# Side-chain changes in a minibinder against ribosomal protein bL9

The target was large ribosomal subunit protein bL9 from the Parcubacteria group.

Target sequence: MKVILLKNVSNLGEENEIKEVAMGYARNFLFPQNLAIEATPQALAQLEEKKAKQEKEAEADLAAAEALAQKIDGESFEIKVKASGAGTLYAAIAPAKIVSILKAKGFSVRPNQIILKTAMKEVGEYEALIQLDHGLEAKVTLIVSTE

Starting minibinder: MTFEEELDRLGREFSRLRREFNRIPDDPSSLDRIEEVYERLLRVYERMEEAKRRAEERGERISPEVLQEAELYGVHHREAARRLREARERYRGQ

The two are predicted to dock like this:
Amino acid sequence: MKVILLKNVSNLGEENEIKEVAMGYARNFLFPQNLAIEATPQALAQLEEKKAKQEKEAEADLAAAEALAQKIDGESFEIKVKASGAGTLYAAIAPAKIVSILKAKGFSVRPNQIILKTAMKEVGEYEALIQLDHGLEAKVTLIVSTE
Amino acid sequence: MTFEEELDRLGREFSRLRREFNRIPDDPSSLDRIEEVYERLLRVYERMEEAKRRAEERGERISPEVLQEAELYGVHHREAARRLREARERYRGQ
């Protein structure tokens, strides 16, 4: 009988694969353990719908990454913080702070998407690389000044 | 009784024991239970192998699908054996 795998099953196949298996094996092992479902026309239609939804989400993710890259590449963002009289910050600026500043300007990124070449410990200008999905990237200038 | 019929009954027992085995928490207090349920799984798998050997000795033709099913129970048994080995290494002496 044909089944759709719900999870990877060693030596049988991967999630969402359609496999021909013995009826007893499906009924006794795969179905009771939620490892597969019967490949009925309804189940196959649901699988295709799931794949189509995932493709649309991937397309939306790409479009969002392209739009973000277009909007922020080459832009400058000011970060005002407390510093000593010599311009040394009391703590290095973490990626989370940069995320907050970008979010305030309407740009949604995660801290792990931000690459800094050097620690931001003094007032000055810094270049940050923002890694986006699909191999896209944007460069921004961070201007650190006293508040 | 054909090998396929024997495997059907043994597969139901194996599947029930595998679900019980999967529900056992991975902690030191569970080691004895893990060992107990694995021993029961092993005996069911051994009956499967014996049934296959007897079917071959009497010249029974076994379909490729049923042969694959029998092999897959071996894979699932070895997965359980690995969990027991890892639990013994982690919790032995506790």

All structures and binding outcomes described here were predicted by computation rather than measured.

## Round 1: L67A

The change L67A, in helix 3 of the binder, brought a predicted gain over the starting design. Neither leucine nor alanine made a steady contact with the target from this position, so the contacts did not explain the result. The design carrying A67 became the baseline.

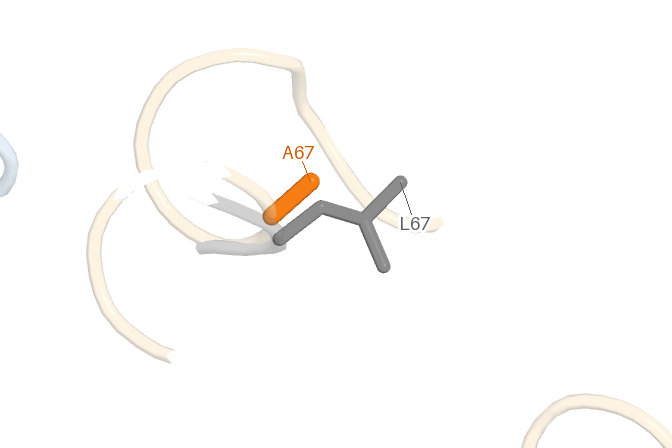
L67A, with the old side chain in gray and the new one in orange; target residues, blue in these close-ups, were too distant to be drawn here. In every panel, a dashed line is a polar contact in that particular model; the description keeps to bonds found in a majority of the models.

## Round 2: H76L

H76L, also in helix 3, led to a large predicted loss. The histidine had formed a hydrogen bond to target Y25 and rested against target F29. With leucine, the binder could no longer be placed reliably on the target. Leucine has neither a flat ring nor polar side-chain atoms, and either feature may have mattered beside these aromatic residues. H76 was retained.

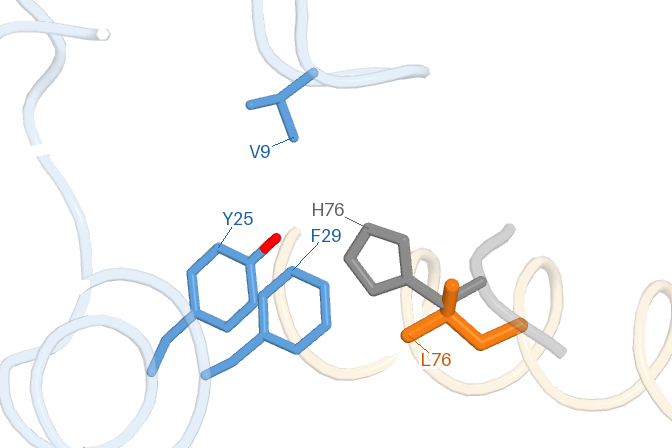
H76L beside target V9, Y25 and F29.

## Round 3: G11T

For G11T, in helix 1, the predicted effect was strongly negative. Glycine had only grazed target N28, and the threonine variant gave no dependable bound arrangement. The absence of a side chain probably let the helix approach N28 closely, leaving too little room for a branched residue. The baseline kept G11.

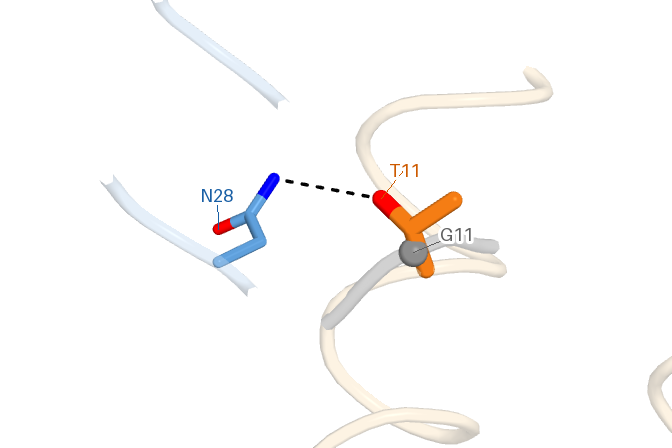
G11T next to target N28.

## Round 4: V75I

With V75I in helix 3, the design was expected to be a much weaker binder. Valine had lain against the target's loop residues S10 and N11, whereas the isoleucine variant had no well-defined position on the target. Isoleucine is larger by just one methylene group, which suggested a tight fit against this loop. The change was discarded.

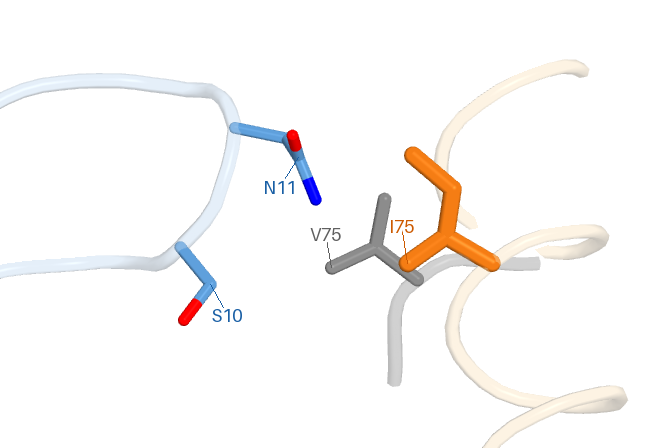
V75I with target S10 and N11.

## Round 5: S15Y

A large predicted loss followed S15Y in helix 1. Serine had made a hydrogen bond to the backbone of target N28 while touching target F29. With tyrosine, the model of the complex became uncertain. Although both residues carry a hydroxyl, tyrosine holds it at the far end of a bulky ring, probably unable to reach the same backbone partner without crowding the interface. S15 stayed.

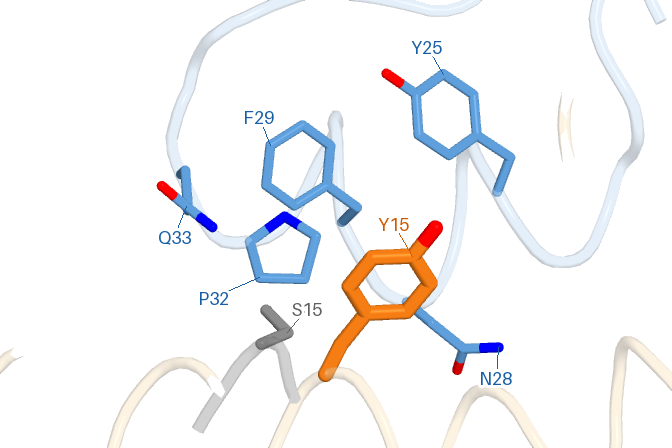
S15Y among target Y25, N28, F29, P32 and Q33.

## Round 6: R18Y

The predicted effect of R18Y, about a turn farther along helix 1, was positive. In the baseline, arginine had only brushed F29 and Q33 of the target's helix, while tyrosine packed against both. A rigid, largely nonpolar ring plausibly covered the phenylalanine better than a flexible, charged chain had. Y18 joined A67 in the baseline.

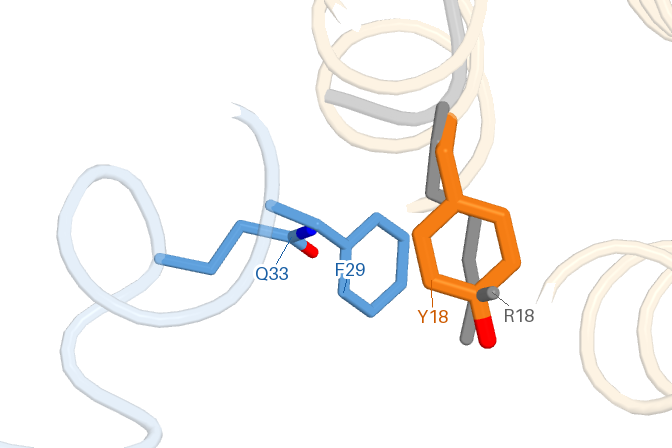
R18Y alongside target F29 and Q33.

## Round 7: L72A

L72A, in helix 3, was expected to make the design a weaker binder. Leucine had spanned the target's loop residues N11 and L12 and its helical residue Y25. Alanine reached only Y25. The longer hydrophobic side chain apparently filled a space between loop and helix that a methyl group left open, and L72 was kept.

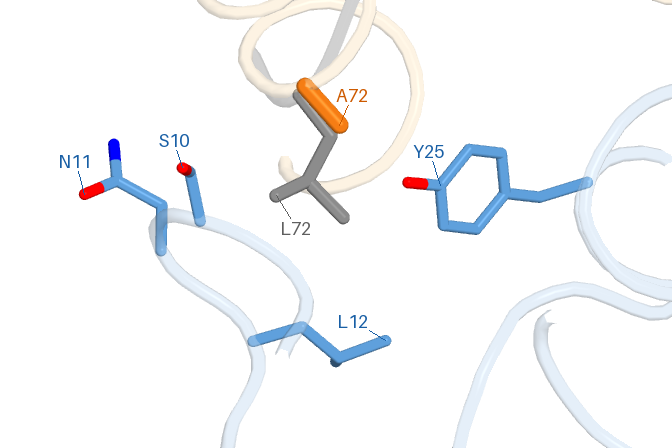
L72A with target S10, N11, L12 and Y25.

## Round 8: E65L

The helix 3 change E65L produced a predicted gain. Glutamate had packed only against target A22, and leucine extended that contact to the strand residues E20 and V21. In the starting model, the glutamate had also sat near the like charge of target E20. Broader nonpolar packing and relief of repulsion could therefore both have contributed. L65 was carried forward with A67 and Y18.

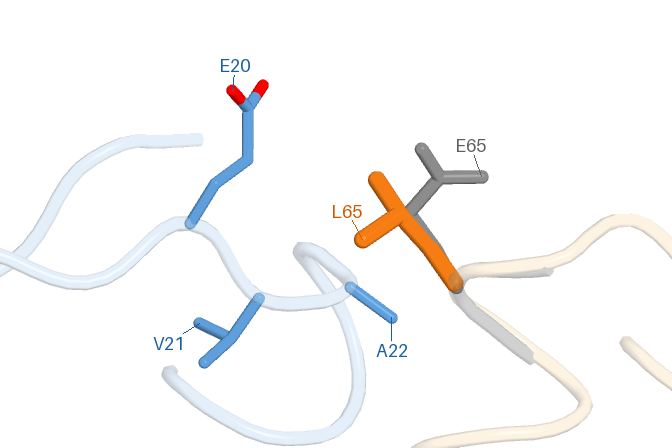
E65L beside target E20, V21 and A22.

## Round 9: H76K

H76K had a negative predicted effect. Lysine preserved the contact with target F29 but lacked histidine's hydrogen bond to target Y25, and the binder's neighboring V75 lost its contact with target S10. Taken with the leucine result, this suggested that neither hydrophobic bulk nor a flexible hydrogen-bond donor could stand in for the compact, polar ring. The baseline again kept H76.

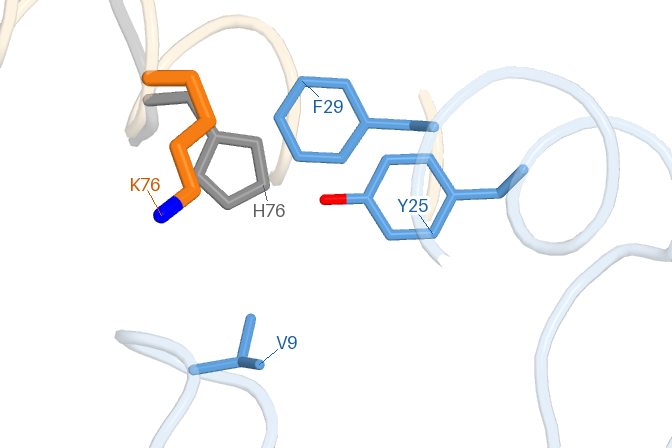
H76K near target V9, Y25 and F29.

## Round 10: E69S

Predicted binding was essentially unchanged by E69S in helix 3. Glutamate had leaned on target A22 and Y25 and accepted a hydrogen bond from the Y25 backbone. Serine retained only the packing against Y25. The hydrogen bond may have added little overall, since a carboxylate gives up favorable interactions with water to form one. The change was not adopted.

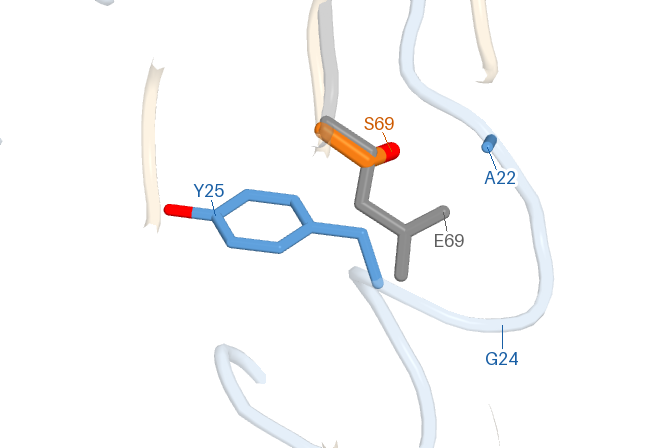
E69S with target A22, G24 and Y25.

## Round 11: L65D

L65D resulted in a predicted loss. Where leucine had covered target E20, V21 and A22, aspartate touched only A22, as the original glutamate had. Both acidic residues thus fared worse than leucine, consistent with a site that favored nonpolar surface over another negative charge near E20. L65 remained.

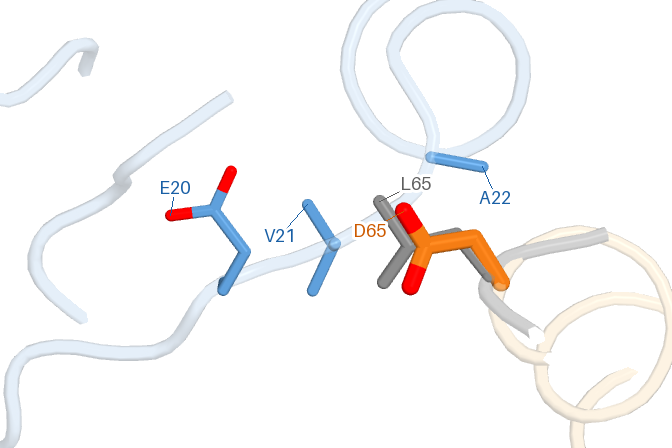
L65D next to target E20, V21 and A22.

## Round 12: L65W

The L65W variant was expected to be a weaker binder than the baseline. Tryptophan met target E20, V21 and A22 just as leucine had, so the contacts alone did not account for the difference. Its large, rigid ring may have fitted this surface less comfortably, in which case size and shape mattered alongside hydrophobicity. Leucine was retained.

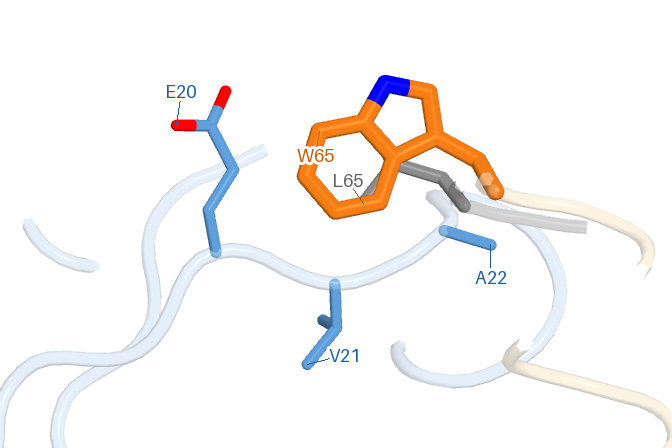
L65W alongside target E20, V21 and A22.

## Round 13: Y18I

For Y18I, the predicted effect was about neutral. Isoleucine kept tyrosine's contact with target F29 but gave up the one with Q33. Because it roughly matched tyrosine, which had outperformed arginine, the useful feature was probably nonpolar packing on F29, with no need for an aromatic ring or a hydroxyl. Y18 stayed in the baseline.

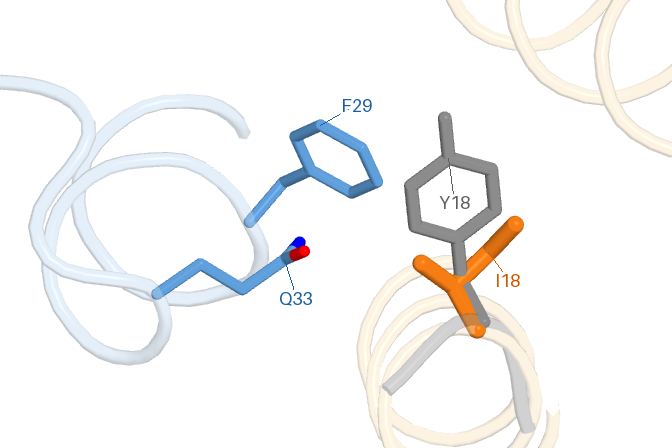
Y18I beside target F29 and Q33.

## Round 14: Y73W

Y73W, in helix 3, gave neither a clear predicted gain nor a loss. Both rings lay against target Y25 and F29, but contacts shifted elsewhere. Binder Q68 gained a hydrogen bond to the backbone of target E20, and binder H76 gained packing against target Y25. Meanwhile, binder F14 lost contact with target F29, and binder E69 lost its hydrogen bond to the Y25 backbone. These shifts may have offset one another. Y73 was kept.

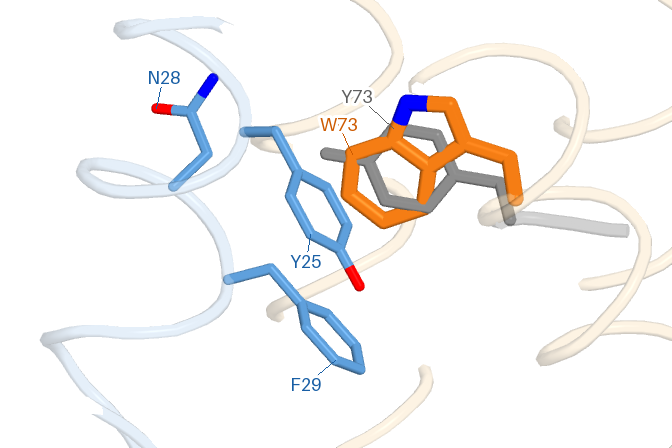
Y73W with target Y25, N28 and F29.

## Round 15: D8G

With D8G in helix 1, the design was expected to bind about as well as before. Aspartate had formed a salt bridge with target R27 and hydrogen bonds to target N28 through both side chain and backbone. Glycine preserved only the backbone bond. The side-chain interactions apparently contributed little, perhaps because water competed for them. D8 was left in place.

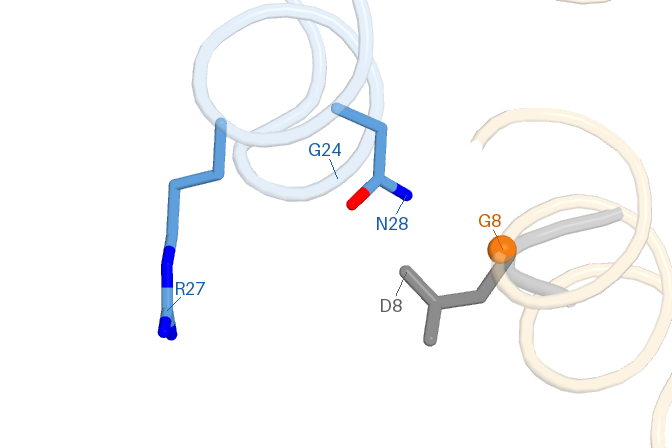
D8G near target G24, R27 and N28.

## The final design: R18Y, E65L and L67A

The best design combined R18Y, E65L and L67A. It was expected to be a much stronger binder than the starting design, and its interface was modelled with confidence.

Final sequence: MTFEEELDRLGREFSRLYREFNRIPDDPSSLDRIEEVYERLLRVYERMEEAKRRAEERGERISPLVAQEAELYGVHHREAARRLREARERYRGQ

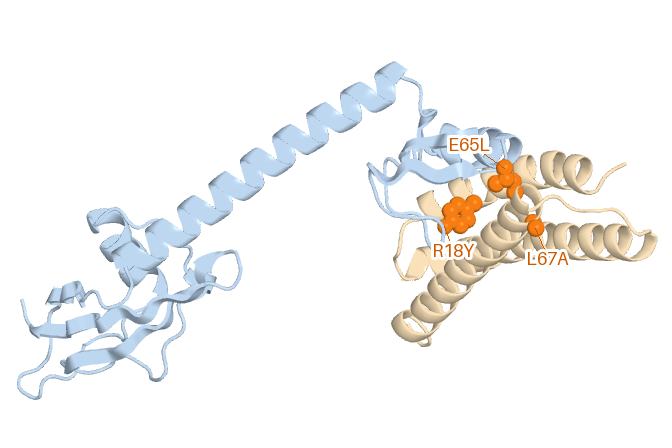
The final complex, with the target in pale blue, the binder in pale orange and the side chains changed by R18Y, E65L and L67A as orange spheres.

## What the target wanted from a binder

The predictions favored close packing around target Y25 and F29, extending to the neighboring loop and strand. On the binder, this meant leucine at 72 to bridge loop and helix, tyrosine or isoleucine at 18 to cover F29, and leucine at 65 to lie along target E20 to A22. Tyrosine and tryptophan served about equally at binder position 73. Alanine was preferred to leucine at 67, for reasons the contacts did not reveal.

The predictions also favored keeping binder H76, hydrogen-bonded to target Y25, and the compact residues G11, S15 and V75. By comparison, the polar side-chain contacts of binder D8 and E69 could each be given up with little predicted effect.

The changes to avoid in the binder were added bulk at 11, 15 or 75, leucine or lysine at 76, truncation at 72, and an acidic or very large side chain at 65.